How does a binder grip a site where greasy side chains, lysines and exposed backbone lie side by side? That is the problem posed by the small ribosomal subunit protein bS18 of Petrotoga mobilis. The site combines parts of helices with a largely hydrophobic tail ending in a glutamate, so a partner must cover nonpolar surface while keeping the polar groups satisfied.

Target sequence: MAYVKKERKRIKKCKLCRDNVEYIDYKDVRKLKEFMNDKGKILPKRINGNCAKHQRMVRTAIQRARKMMLVPYVNE

Starting nanobody (VHH): QLQLVESGGGLVQAGGSLRLSCTASGSGYNMGWFRQGPGKEREFVAYISRNGGGTYYADSVKGRFTISRDNAKNTLYLQMNSLKSEDTAVYYCAARRPGTFGAAVWGKGTRVTVSS

Structure prediction before any mutation:
């Protein structure tokens, strides 16, 4: 029936892979905000829709941006 | 209209020590030190959270520089030990409110010259 089983598999391709993203600019605050909540936490890979490779790139860019005083740290 | 005023810069011999201060006109900011050497881009030196619990350092200064703050005086410090000629730069204080995005407030800078 309509609710017999709902697949929870995530077979969707990472959006950053689809866009051929090879670099994430830590200075691009608007883009980095898409991967963070309003408290400054980096959203989990599953929520961001990123593959493992791109999630690491996002984390690296955000950590760099934090050190450059462009985005907040968590629990500020 | 936060104001940041750095002081304590000067001429010092390699191996020496110097302490920079930055007085803020308000409280409740995460703060950091940056520097810009001759012909170079401004670079991160050290960061301290508003409550002092979180500190971070550039690899080039770790173990030699110590960031601290006195919130009763709204003052940020940078203790610089074992100075090298490569540390020669204008040092800037920066501040931003917790949880905000975008540009920080910057001081005018204080010059540090390390002679060999």
């Amino acid at each position: 029936m309509a609710y017999v089983k709902k697949e929870r598999k995530r077979i969707k391709k990472c959006k950053l892979c689809r866009d051929n993203v090879e670099y994430i600019d830590y200075k691009d605050v608007r883009k980095l905000k898409e991967f963070m909540n309003d408290k400054g936490k980096i959203l989990p890979k599953r929520i961001n829709g990123n593959c493992a490779k791109h999630q690491r790139m996002v984390r690296t860019a955000i950590q760099r941006a934090r050190k450059m005083m462009l985005v907040p740290y968590v629990n500020e | 209209q936060l104001q940041l005023v750095e002081s304590g810069g000067g001429l010092v011999q390699a191996g020496g020590s110097l302490r920079l201060s930055c007085t803020a006109s308000g409280s409740g900011y995460n703060m950091g030190w940056f520097r810009q050497g001759p012909g170079k881009e401004r670079e991160f030196v050290a960061y301290i959270s508003r409550n002092g619990g979180g500190t971070y350092y550039a690899d080039s200064v770790k173990g030699r520089f110590t960031i601290s703050r006195d919130n009763a005086k709204n003052t940020l410090y940078l203790q610089m030990n074992s100075l090298k000629s490569e540390d020669t730069a204008v040092y800037y204080c920066a501040a931003r409110r917790p949880g905000t995005f975008g540009a920080a407030v910057w001081g005018k800078g204080t010059r540090v010259t390390v002679s060999s």

Nothing here rests on measurement; every structure and every effect on binding is predicted. Residues are numbered sequentially along each chain, without an antibody numbering scheme.

In the starting model, binder Phe34 and Phe44 lie against the target's Lys67 to Met69 stretch, while binder Tyr47 and Tyr56 meet target Tyr73. The binder loop from Arg96 to Gly102 follows the tail and reaches across to target Val29, Lys33 and Met36. Each step mutates the reference, meaning the best binder so far, and is compared with it.

## Step 1: F101L

Binder Phe101 rests against target Val29, Lys33, Met36, Val71 and Pro72, and F101L exchanges its ring for a branched aliphatic chain. The variant is predicted to bind worse and is set aside. It has no reliable modelled pose, but leucine may be too small to span this patch.

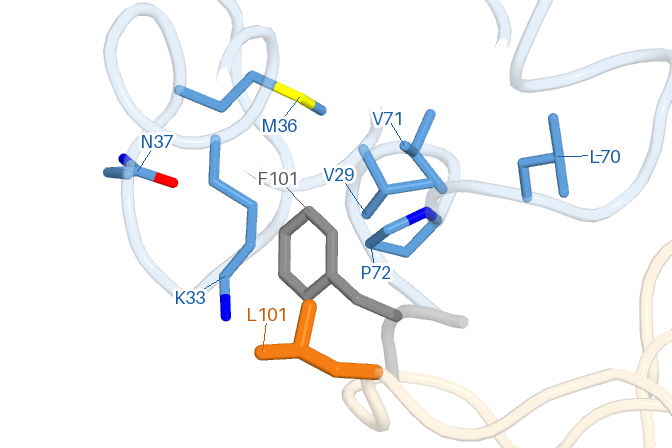
F101L overlaid on the reference pose, with the old side chain gray, the new one orange and target residues, including Val29, Met36 and Val71, blue. In every panel, a dashed line is a polar contact in that particular model; only those that persist from model to model count as bonds in the text.

## Step 2: P98K/G99Y/F101M

Here Phe101 changes along with binder Pro98, which touches target Glu76, and Gly99, whose backbone hydrogen-bonds to it. The modelled interaction gets weaker, so the reference stands. No dependable pose emerges, and although losing the ring is a plausible cause, the three mutations cannot be separated.

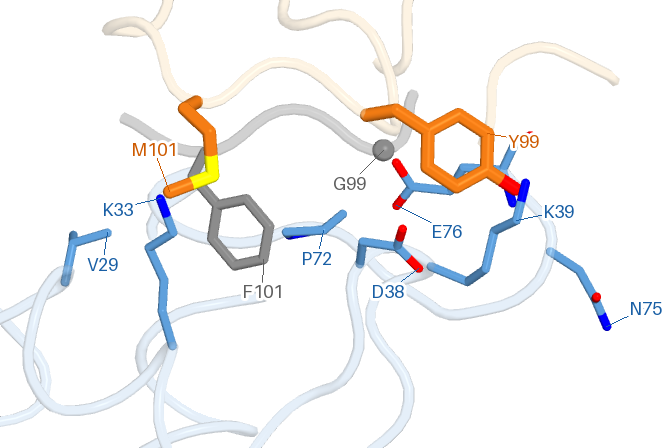
F101M and G99Y overlaid on the reference pose, near target Val29, Lys33, Lys39 and Glu76.

## Step 3: F101Y

F101Y adds a hydroxyl to the ring that bridges target Val29 and Pro72. Predicted binding is essentially unchanged, and phenylalanine stays. Tyrosine touches the same target residues, although binder Arg96 loses contact with target Leu70. The shared aromatic ring appears to be what matters.

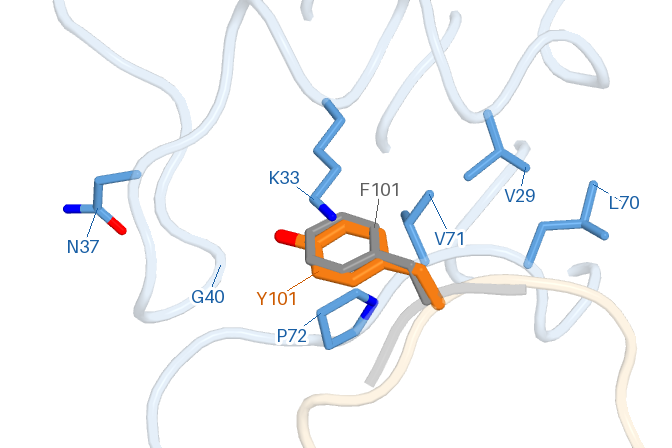
F101Y among target Val29, Lys33, Val71 and Pro72.

## Step 4: A94Y

Binder Ala94 only grazes target Met69, and A94Y puts a large ring in its place. This variant underperforms in silico and is dropped. Its placement on the target is uncertain; one reading is that the space beside Met69 cannot hold so much bulk.

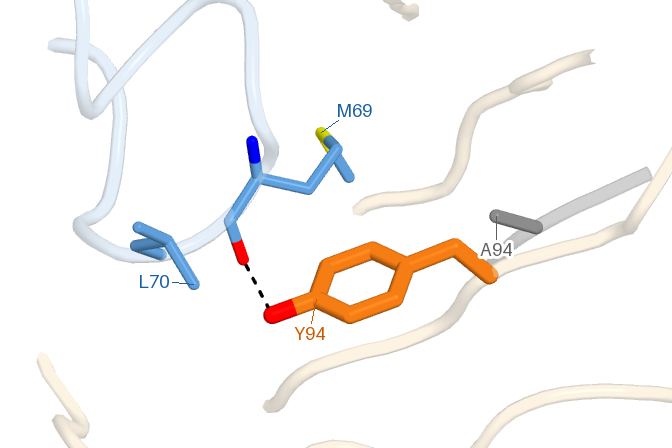
A94Y beside target Met69 and Leu70.

## Step 5: N30R

N30R replaces binder Asn30, a hydrogen-bond partner of target Glu76, with a long, positive side chain. The result is a predicted loss, and asparagine remains. There is no trustworthy pose to inspect. Arginine could in principle pair with glutamate, but it may be too long to do so from here.

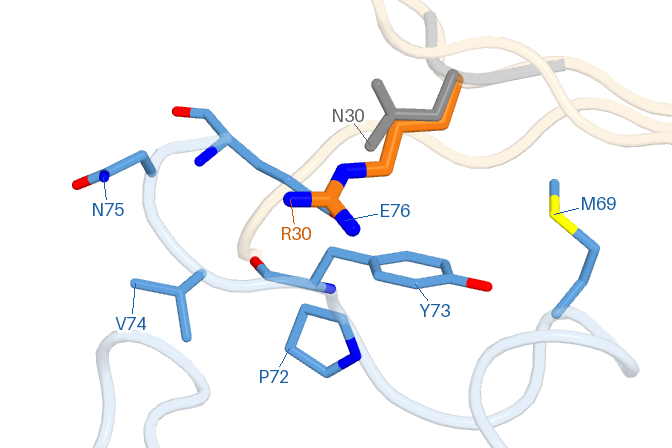
N30R overlaid on the reference pose, near target Met69, Tyr73 and Glu76.

## Step 6: G54R/G99Y

Two binder glycines acquire side chains: Gly54, which has no lasting target contact, and Gly99, whose backbone bonds to target Glu76. The pair is predicted to strengthen binding, and this variant becomes the reference.

Arg54 hydrogen-bonds to the backbone of target Val74. Tyr99 keeps the original bond, lies against target Lys39, Asn75 and Glu76, and hydrogen-bonds to the backbone of the latter two. Binder Arg96 gains a salt bridge to Glu76 while losing contact with target Leu70. A fuller hold on the tail probably explains the gain, though neither mutation can be credited alone.

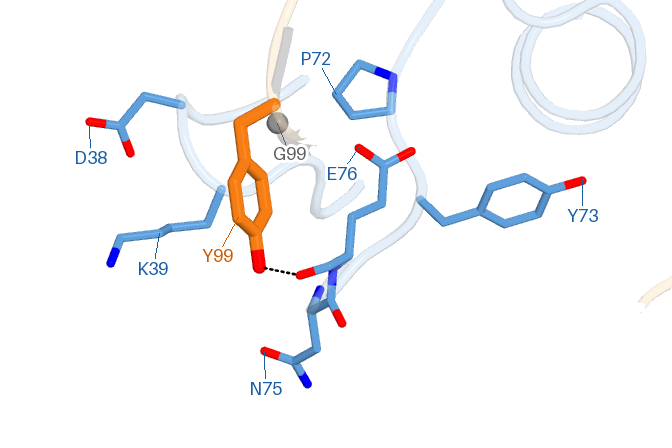
G99Y with target Lys39, Asn75 and Glu76.

## Step 7: G32L/R54V/A94K

Binder Gly32 and Ala94, both at the edge of contact with target Met69, grow larger, while Arg54 gives up the side chain that bonds to target Val74. The modelled interaction gets much weaker, and none of the mutations is kept. With no settled pose, crowding near Met69 and the missing hydrogen bond are both possible causes.

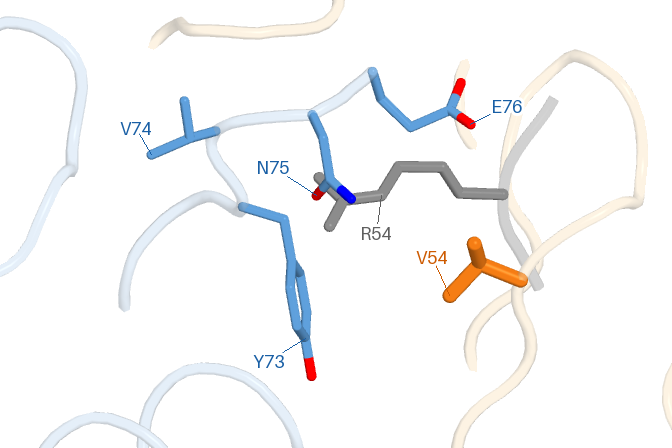
R54V beside target Tyr73, Val74, Asn75 and Glu76.

## Step 8: N30Y/M31I/F101E

This step alters binder Asn30, bonded to target Glu76; Met31, which brushes target Met69; and Phe101, on the patch around target Val71. A large predicted loss follows, leaving the reference in place. The complex cannot be modelled with confidence. A carboxylate on a mostly nonpolar surface is a likely liability, but the other mutations may contribute.

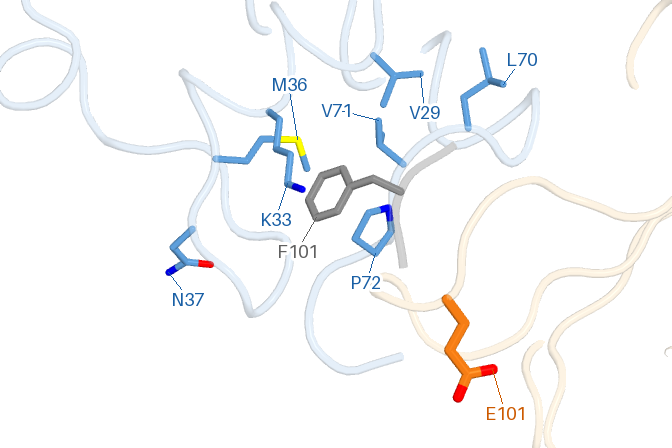
F101E overlaid on the reference pose, among target Val29, Lys33, Met36 and Val71.

## Step 9: G32N

G32N gives a modest polar side chain to binder Gly32, which scarcely reaches target Met69. The variant is predicted to bind worse, so glycine stays. No clear pose is available, but the position may lack room for a side chain or need glycine's backbone freedom.

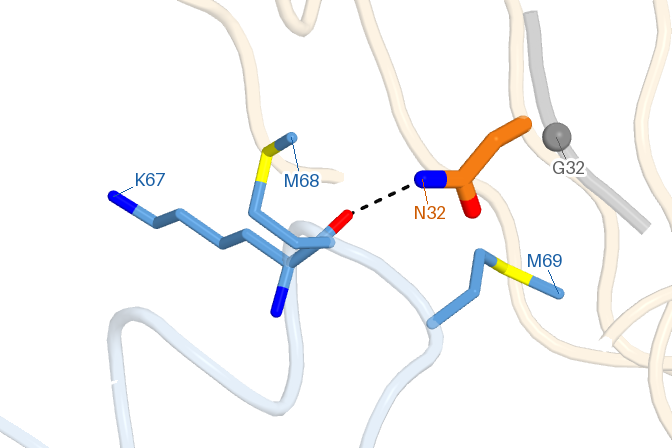
G32N near target Lys67, Met68 and Met69.

## Step 10: Y99D/F101S

Small polar residues replace two binder rings: Tyr99, against target Lys39, Asn75 and Glu76, and Phe101, on the patch around target Val71. The variant underperforms by a wide margin in silico and is discarded. It finds no convincing pose. Serine presumably leaves the patch uncovered, and aspartate might repel Glu76.

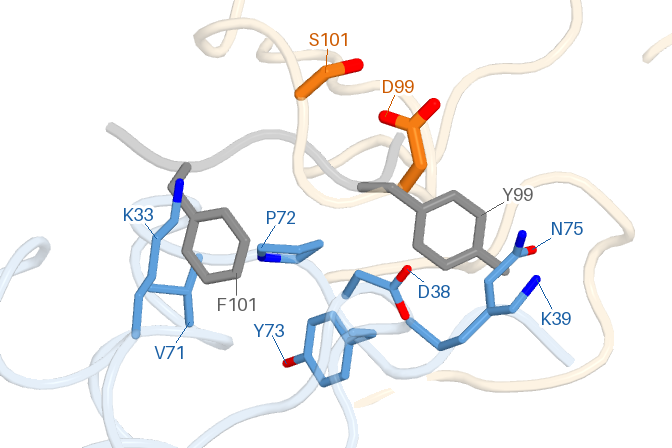
Y99D and F101S with target Lys33, Lys39, Val71 and Asn75.

## Step 11: F101E

F101E now comes alone, replacing the ring that touches target Val29, Lys33, Met36, Val71 and Pro72. It is predicted to weaken binding greatly, and the reference holds. Although the pose is unresolved, this mutation is evidently enough for a loss like that of step 8. Any attraction to Lys33 seems unable to repay lost packing and the cost of stripping water from a charge.

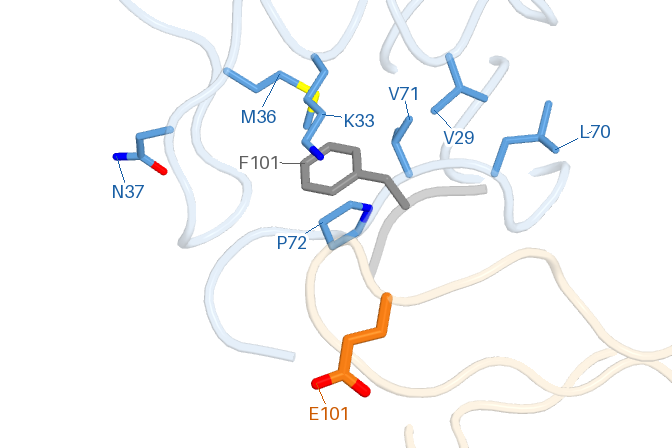
F101E overlaid on the reference pose, with target Lys33, Met36, Val71 and Pro72.

## Step 12: R50S/Y99R/A104P

Binder Arg50 makes only glancing contact with target Glu76, as Ala104 does with target Met69, whereas Tyr99 lies against target Lys39, Asn75 and Glu76. With all three mutated, the modelled interaction gets much stronger, giving a new reference.

Pro104 now presses against Met69, and Ser50 has no persistent contact. Arg99 hydrogen-bonds to Asn75 and pairs backbone to backbone with Glu76, though it sits near the like charge of Lys39. Glu76 gains packing and a salt bridge with binder Arg54, losing its bonds to binder Asn30 and Arg96. Proline may add nonpolar contact and stiffen the loop, and removing Arg50 may ease a crowd of positive charges, but their shares are unknown.

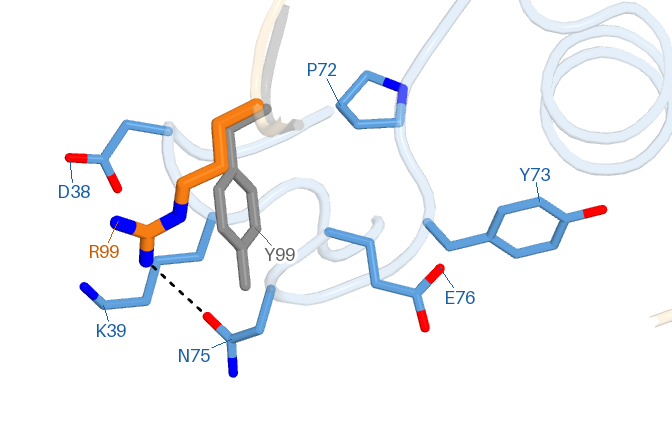
Y99R near target Lys39, Asn75 and Glu76.

## Step 13: N30V

Binder Asn30 now only skims target Met69 and Glu76, and N30V makes it nonpolar at a similar size. The variant outperforms the reference in silico and replaces it.

Valine touches those residues just as lightly, so its own contacts do not explain the gain. Elsewhere, Glu76 trades its contacts with binder Arg54 for a salt bridge to Arg96, packing with Pro98 and a bond to the backbone of Arg99, while binder Tyr47 leaves Met69. The benefit may be indirect, through how the tail settles.

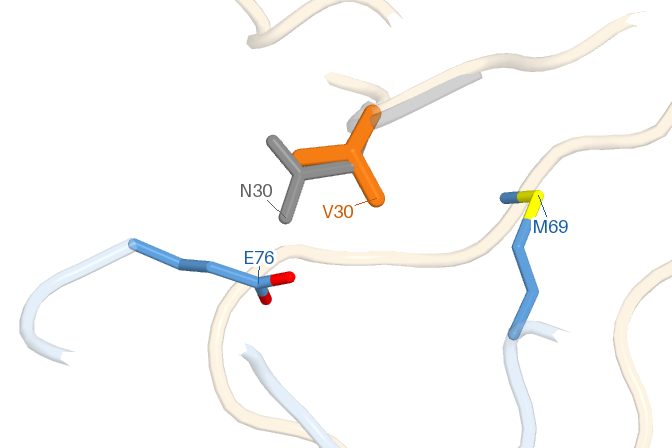
N30V with target Met69 and Glu76.

## Step 14: M31L/G32N/P104F

All three binder positions border target Met69: Met31 and Gly32 marginally, Pro104 closely. The combination is predicted to bind far worse and is not retained. No reliable pose results. G32N was already unfavorable alone, and a bulky Phe104 may add crowding.

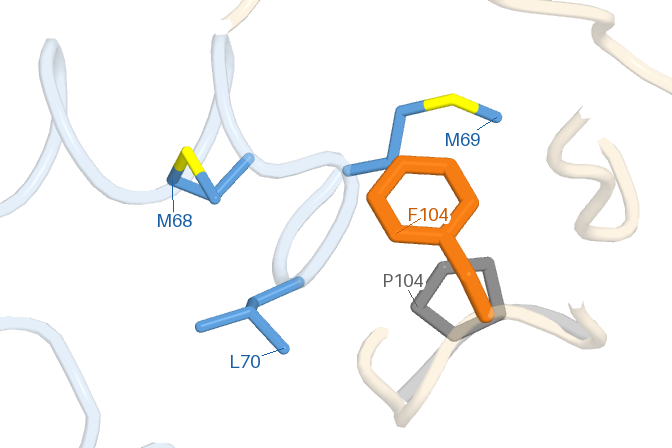
P104F overlaid on the reference pose, beside target Met68, Met69 and Leu70.

## Step 15: V30A/P98N

V30A shortens a binder side chain that brushes target Met69 and Glu76, and P98N removes a proline resting on Glu76. Together they bring a predicted loss, so both are dropped. Ala30 and Asn98 each contact Glu76, and binder Tyr47 and Arg96 add packing with target Glu76 and Pro72, respectively. These contacts do not account for the loss; a looser binder loop is one possibility.

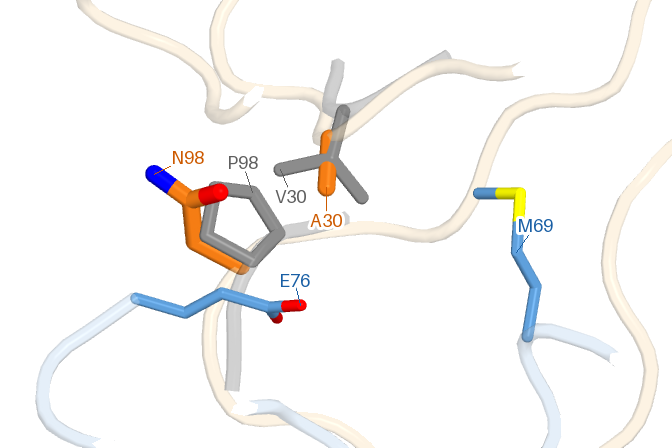
V30A and P98N with target Met69 and Glu76.

## Step 16: F101P

F101P puts a compact proline where the binder's aromatic ring spans target Val29, Lys33, Met36, Val71 and Pro72. The modelled interaction gets weaker, and Phe101 stays. Proline still reaches Lys33, Val71 and Pro72 but misses Val29 and Met36, and binder Arg96 loses its hydrogen bond to the Val71 backbone. Incomplete coverage of the patch is the likely cost.

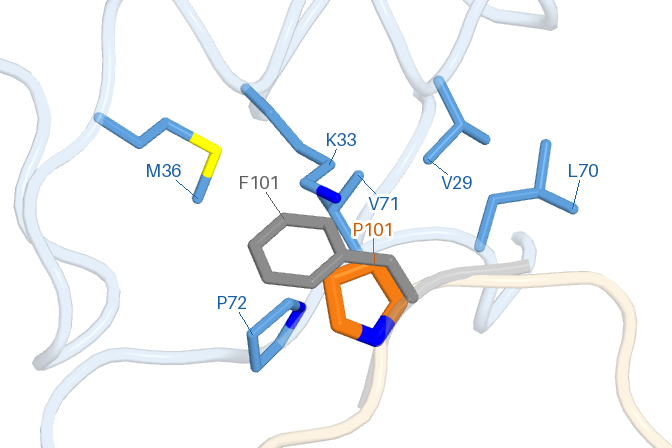
F101P among target Val29, Lys33, Met36, Val71 and Pro72.

## Step 17: R99Y

Binder Arg99 leans on target Glu76 and bonds to it through its own backbone; R99Y restores tyrosine. The two designs are about level in silico, so arginine is retained. Tyr99 keeps those interactions, adds a bond to the Glu76 backbone and touches target Lys39 and Asn75. Binder Val30 and Ser49 also gain contact with Glu76, and Arg54 with Asn75. Extra contacts thus need not bring a predicted gain, and the tie suggests that step 12 owed more to R50S, A104P or both.

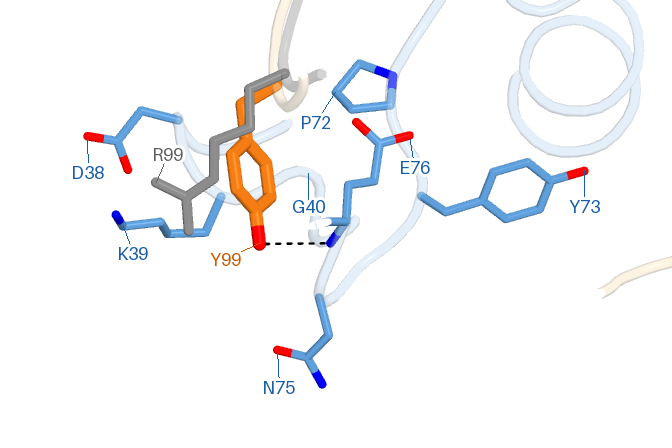
R99Y beside target Lys39, Asn75 and Glu76.

## What the predictions favor

The highest-ranked variant is that of step 13. It differs from the start by N30V/R50S/G54R/G99R/A104P, has a confidently modelled interface and is predicted to bind far better.

Final sequence: QLQLVESGGGLVQAGGSLRLSCTASGSGYVMGWFRQGPGKEREFVAYISSNGGRTYYADSVKGRFTISRDNAKNTLYLQMNSLKSEDTAVYYCAARRPRTFGAPVWGKGTRVTVSS

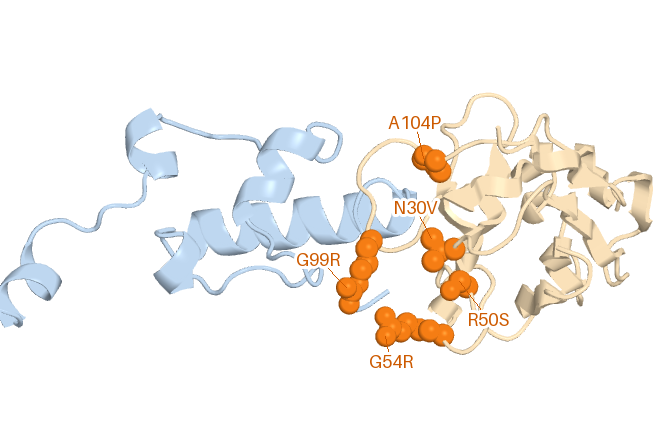
The whole final complex, with the target pale blue, the binder pale orange and side chains that differ from the start as orange spheres.

The predictions favor an aromatic ring, phenylalanine or tyrosine, at binder position 101, covering target Val29, Lys33, Met36, Val71 and Pro72. Around target Lys67 to Met69, the preferred design packs with Phe34, Phe44 and Pro104 and keeps Gly32 and Ala94 small.

The target's tail is held by both packing and polar bonds. Binder Arg96 and Gly102 bond to its backbone from Met69 to Val71, and Arg54 does so at Val74. Binder Tyr47 and Tyr56 meet target Tyr73, while binder Tyr47, Arg96, Pro98 and Arg99 surround target Glu76. Binder positions 34, 44, 47, 56, 96 and 102 were never varied, so their roles rest on modelled contacts alone. Valine is favored at position 30, and arginine and tyrosine serve about equally at 99. Ser50, Arg54 and Pro104 are supported only as parts of combinations.

The predictions argue against nonaromatic residues at binder position 101, especially glutamate, against added bulk at 32 and 94, and against arginine at 30. On this target, an opposite charge nearby is not by itself enough reason to expect stronger binding from a charged side chain.